# Fitting a nanobody to a TfoX domain

A site where a helix runs into a loop poses a mixed chemical problem: a binder must cover nonpolar side chains while accommodating polar backbone groups and nearby charges. Here that site belonged to a TfoX N-terminal domain-containing protein from the Terrabacteria group. All structures and binding outcomes were predictions, with no measured affinities behind them.

Target: MDKMKFNQSHKDVLDRLLLQDARVRPGAMFGYPAYYVGRKLAMCLYEGGIGLKVPEAVAMQLLYADPNAVPFQPLGKRRMREWVQINLQNSDEYGRYVSVFEQPSSTWTACRGADAR

Starting nanobody: QVQLVESGGGLVQAGGSLRLSCAASGSISGIYGMGWYRQAPGKQRELVAAITGRGLLLYADSVKGRFTISRDNAKNTVYLQMNSLKPGDTAVYYCNLILKRGSTYYSYWGQGTQVTVSS

Numbering ran sequentially along each chain, without an antibody scheme. Each step mutated the best design so far, called the parent.

## The surface around target Tyr64

Initially, binder Tyr37, Leu47, Ala50, Thr52, Leu58, Asn96 and Ile98 surrounded Tyr64 on the target helix. Binder Asp61 and Lys64 formed salt bridges with target Arg81 and Glu56, respectively.

Step 1 put phenylalanine in place of Met34 in CDR1 and tyrosine in place of Ala50 in CDR2. The variant was far less likely to bind, by the model, and had no reliable pose. Met34 had only grazed target Tyr64, but Ala50 had rested against it, perhaps leaving no room for a ring.

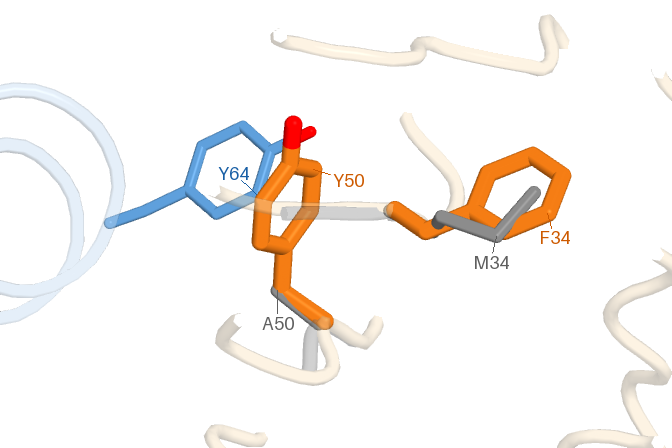
Binder Tyr50 and Phe34 overlaid on the parent pose near target Tyr64, with old side chains gray, new ones orange and target residues blue. The close-ups each come from a single predicted structure, whose polar contacts are dashed; the text counts only contacts that most of the models share.

Step 2 introduced lysine in place of Tyr32, asparagine in place of both Gly33 and Tyr105, and methionine in place of Asn96. Predicted binding became much less likely, with no trustworthy pose. In CDR3, Asn96 had hydrogen-bonded to target Tyr64 and Tyr105 had covered target Pro67, so both polar and packing contacts may have suffered.

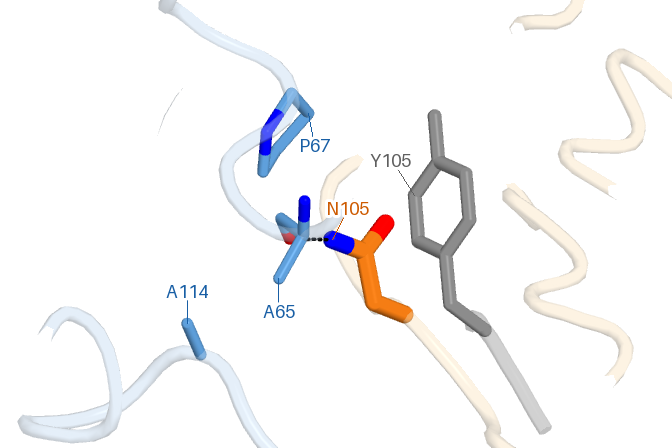
Asparagine in place of binder Tyr105, with target Ala65, Pro67 and Ala114.

Step 3 used asparagine in place of Arg54, methionine in place of both Leu58 and Ile98, and valine in place of Leu97. The model judged binding far less likely. Arg54 had touched target Val70, while Leu58 and Ile98 had lain against the helix. Methionine preserved nonpolar character but changed shape, a possible cause that the uncertain pose could not confirm.

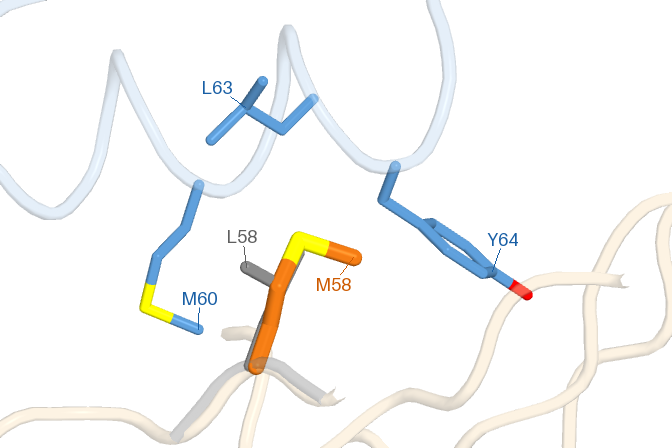
Methionine in place of binder Leu58, overlaid on the parent pose beside target Met60, Leu63 and Tyr64.

Step 4 combined leucine in place of Gly35, tryptophan in place of Ile51, isoleucine in place of Leu58 and phenylalanine in place of Tyr105. This design was computed to be much less likely to bind and could not be placed reliably. Gly35 had made a backbone hydrogen bond to target Tyr64, and added bulk there or at position 51 may have crowded that residue.

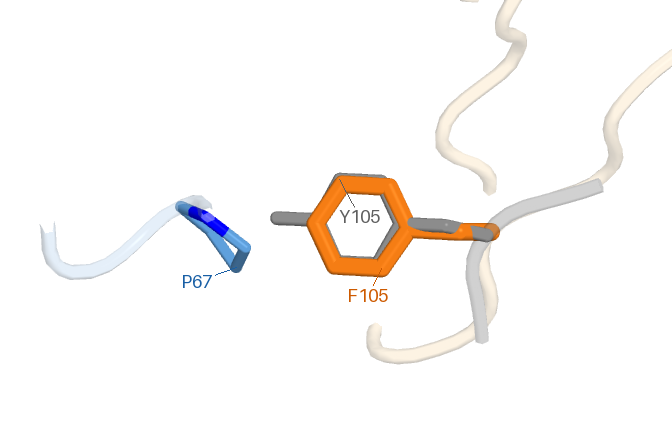
Phenylalanine in place of binder Tyr105, overlaid on the parent pose beside target Pro67.

Step 5 put isoleucine in place of Ala50, phenylalanine in place of Leu58, and glycine in place of both Leu56 and Ile98. The predicted likelihood of binding fell steeply, leaving no credible pose. Ala50, Leu58 and Ile98 had all met target Tyr64, so redistributing their bulk plausibly spoiled the fit.

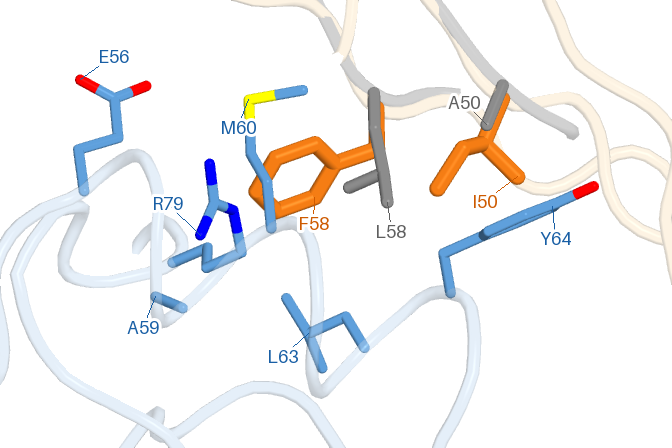
Binder Phe58 and Ile50 overlaid on the parent pose near target Met60, Leu63 and Tyr64.

Step 6 brought serine in place of Gly33, valine in place of Leu58, lysine in place of Asn96 and asparagine in place of Tyr105. By the model, binding was far less likely. No dependable pose emerged, but a long, charged lysine seemed a poor substitute for the compact amide that had bonded to target Tyr64.

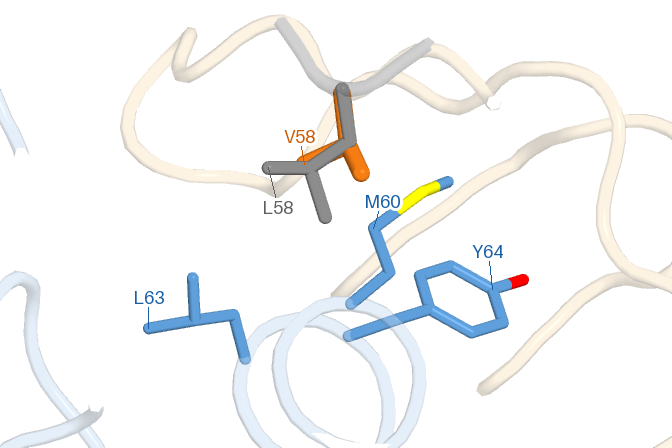
Valine in place of binder Leu58, overlaid on the parent pose beside target Met60, Leu63 and Tyr64.

## The helix end and target Pro67

Step 7 introduced alanine in place of Gly33, tyrosine in place of Leu58, methionine in place of Tyr59 and tryptophan in place of Tyr105. The model made binding much less likely, so the starting design remained the parent. Larger rings may have fitted poorly where Leu58 had met the helix and Tyr105 target Pro67, though no reliable pose showed this.

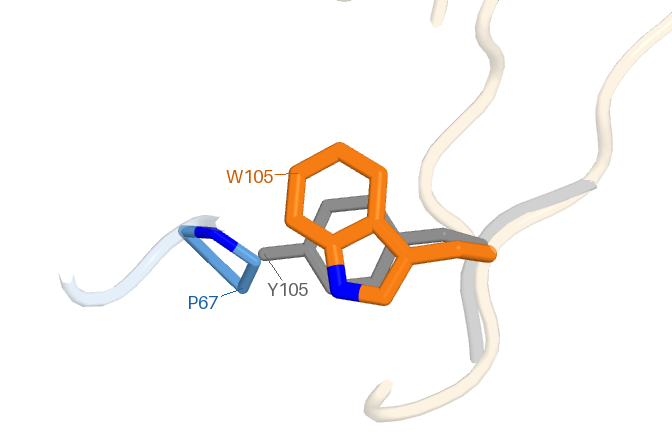
Tryptophan in place of binder Tyr105, overlaid on the parent pose beside target Pro67.

Step 8 put asparagine in place of Tyr32, arginine in place of Lys100, serine in place of Tyr105 and glutamate in place of Tyr106. This variant was more likely to bind, by the model, and became the parent.

Tyr32 had only brushed the target, whereas Asn32 hydrogen-bonded to the backbone of target Tyr64 and rested on Pro67. Ser105 traded packing on that proline for a hydrogen bond to the target's Ala65 backbone. Arg100 reached the proline, where lysine had made no steady contact, and position 106 stayed unengaged. The pose shifted: binder Gly35 lost its bond, Leu56 met target Leu63, and Ser103 gained a backbone hydrogen bond to target Asn68. Helix ends often expose carbonyls, which may explain why small polar donors suited this one, although no mutation could be credited alone.

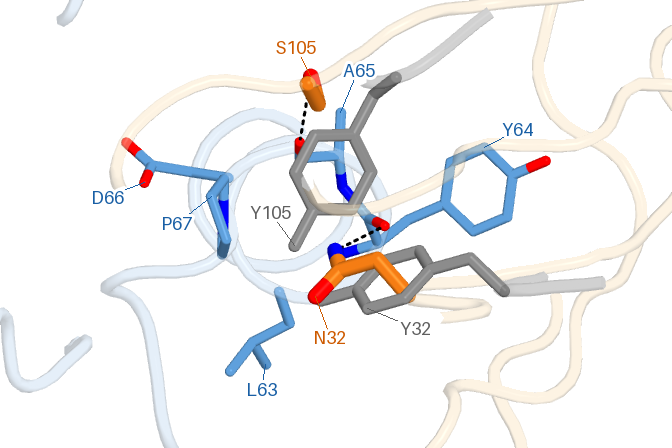
Asparagine in place of binder Tyr32 and serine in place of Tyr105, beside target Leu63 through Pro67.

Step 9 used tyrosine in place of Asn32 and isoleucine in place of Ser107. Binding became less likely in the prediction. Tyr32 lacked the asparagine's bond to the target backbone, and Ile107 made no lasting contact. The pose moved, regaining the Gly35 bond and Asp61 salt bridge on the binder but losing its Lys64 salt bridge and the Ser103 bond to target Asn68. This supported a role for Asn32 without isolating it.

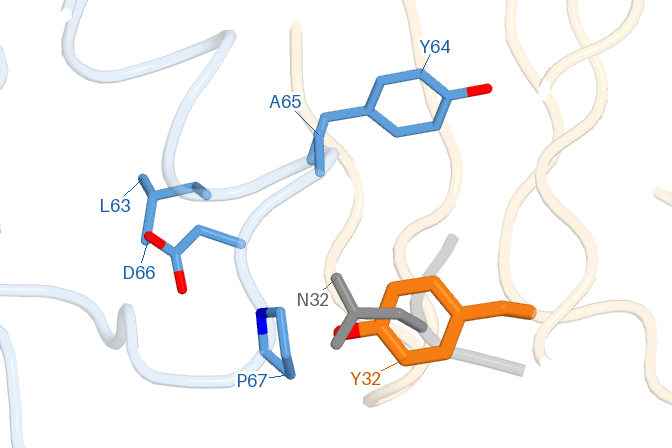
Tyrosine in place of binder Asn32, beside target Leu63 through Pro67.

## CDR3 and the neighbouring loops

Step 10 combined threonine in place of Ala50, tryptophan in place of Ile98, glutamate in place of Ser103 and valine in place of Ser107. The computed chance of binding dropped sharply, with no convincing pose. Ala50 and Ile98 had both pressed against target Tyr64, again suggesting crowding.

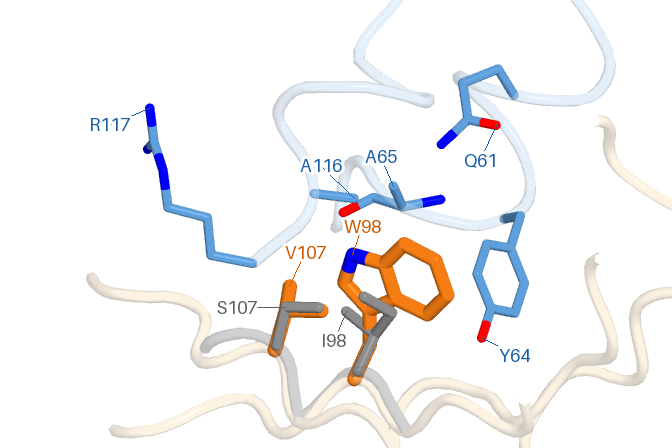
Binder Trp98 and Val107 overlaid on the parent pose near target Gln61, Tyr64, Ala65, Ala116 and Arg117.

Step 11 put phenylalanine in place of Leu97 and alanine in place of Ile98. The model rated this design more likely to bind, and both mutations were carried forward. Phe97, like leucine, only skimmed target Tyr64. Ala98 still met that tyrosine but no longer target Ala65, and binder Leu58 lost its packing on the tyrosine. These contacts did not explain the gain.

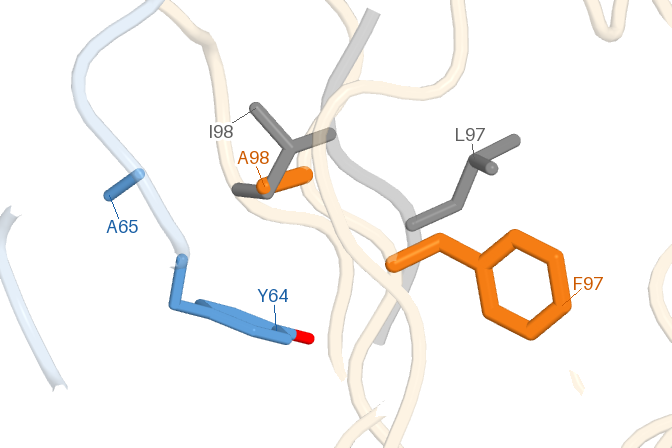
Alanine in place of binder Ile98 and phenylalanine in place of Leu97, with target Tyr64 and Ala65.

Step 12 introduced arginine in place of Met34 and lysine in place of Arg100. Predicted binding was about as likely as before, and the parent was kept. Position 34 still hardly reached target Tyr64. Lysine lay on target Pro67 as arginine had, suggesting that either served in this pose.

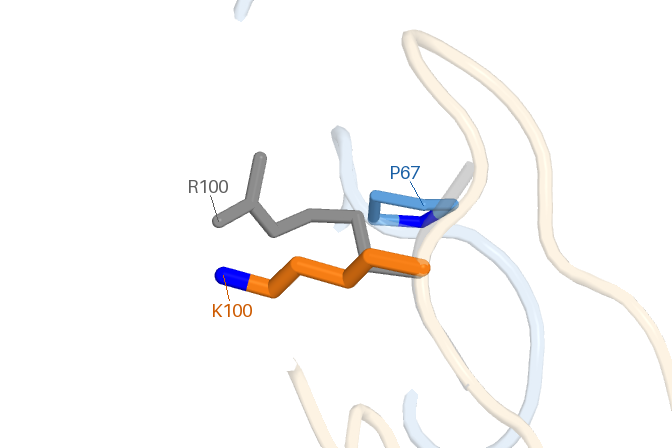
Lysine in place of binder Arg100 beside target Pro67, with the parent overlaid on the new pose.

Step 13 brought glutamate in place of Ala98, asparagine in place of Thr104, tyrosine in place of Ser105 and aspartate in place of Ser107. The variant was modelled as far less likely to bind, its pose unresolved. Burying a charge against target Tyr64 or losing the serine's bond to target Ala65 could have contributed.

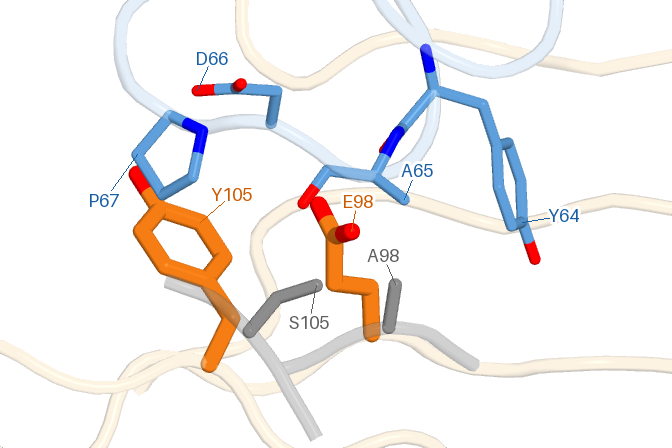
Binder Glu98 and Tyr105 overlaid on the parent pose beside target Tyr64 through Pro67.

Step 14 used proline in place of Asn96, asparagine in place of Ser103, valine in place of Thr104 and glycine in place of Ser105. Binding was much less likely, according to the model. Pro96 retained a backbone hydrogen bond to target Tyr64 but lost the side-chain bond and packing. Asn103 lost the backbone bonds to target Asn68 and Arg96, and Gly105 the bond to target Ala65. New packing by binder Thr52 and Ala98 apparently could not compensate.

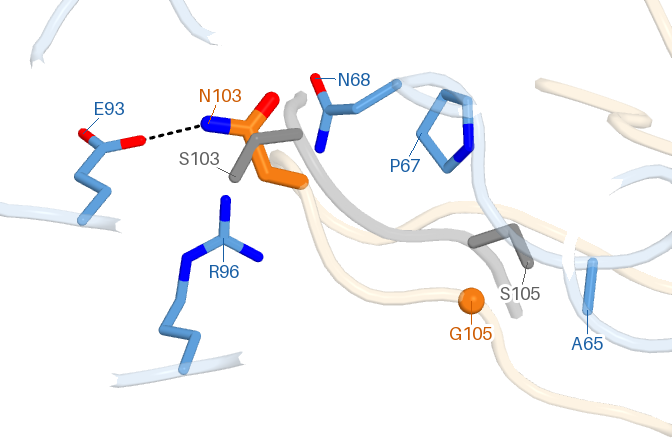
Binder Asn103 and Gly105 replacing serines, with target Ala65, Pro67, Asn68, Glu93 and Arg96.

Step 15 put methionine in place of Asn32, proline in place of Gly33, tryptophan in place of Leu56 and alanine in place of Leu58. The model found binding far less likely and gave no reliable pose. Methionine could not donate the asparagine's hydrogen bond, and alanine was probably too short to cover target Met60 and Leu63.

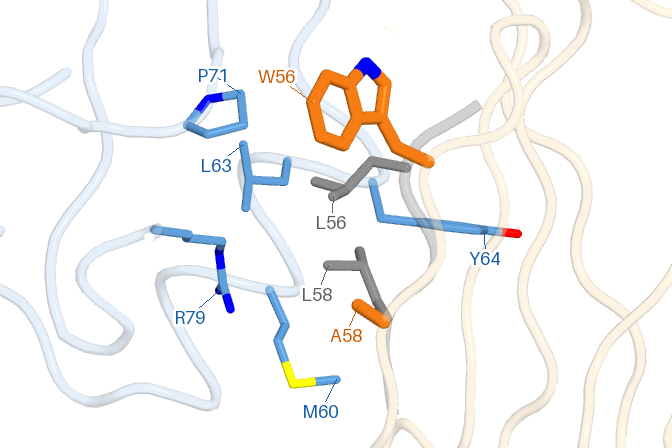
Binder Ala58 and Trp56 overlaid on the parent pose near target Met60, Leu63, Tyr64 and Pro71.

Step 16 introduced valine in place of Leu56 and leucine in place of Arg100. The result was less likely to bind, by the model. Val56 made fuller contact with target Pro71 and Leu100 still covered target Pro67, but binder Ser103 lost its backbone bonds to target Asn68 and Arg96, possibly outweighing the added packing.

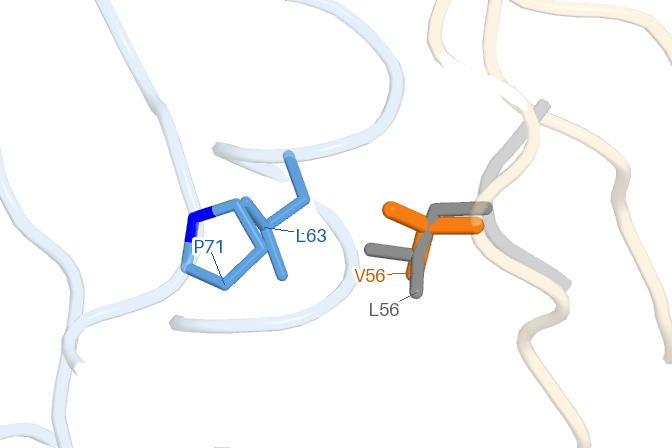
Valine in place of binder Leu56, with target Leu63 and Pro71.

## The whole interface

The best design came from step 11 and carried Asn32, Phe97, Ala98, Arg100, Ser105 and Glu106. It was predicted to be far more likely to bind than the start, with moderate confidence in its interface.

Final nanobody: QVQLVESGGGLVQAGGSLRLSCAASGSISGINGMGWYRQAPGKQRELVAAITGRGLLLYADSVKGRFTISRDNAKNTVYLQMNSLKPGDTAVYYCNFALRRGSTSESYWGQGTQVTVSS

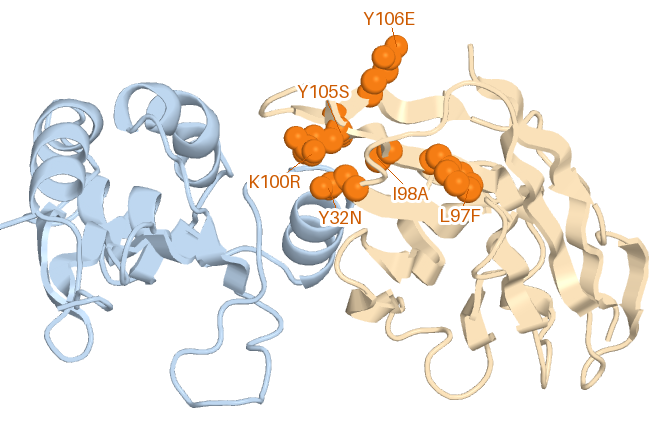
The final complex, with the target pale blue, the binder pale orange and mutated side chains as orange spheres.

The predictions favored enclosing target Tyr64 with binder Tyr37, Leu47, small side chains at 50 and 98, and a hydrogen-bonding Asn96, while Leu58 covered target Met60 and Leu63. At the helix end and loop, they favored small polar binder residues (Asn32, Ser103 and Ser105), with arginine or lysine at 100 against target Pro67. Binder Asp61 and Lys64 supplied the salt bridges. The predictions disfavored designs that added bulk or charge against target Tyr64, replaced binder Leu58 or Asn96, or gave up the hydrogen bonds along the loop. Because mutations always came in groups, each of these preferences remained an inference.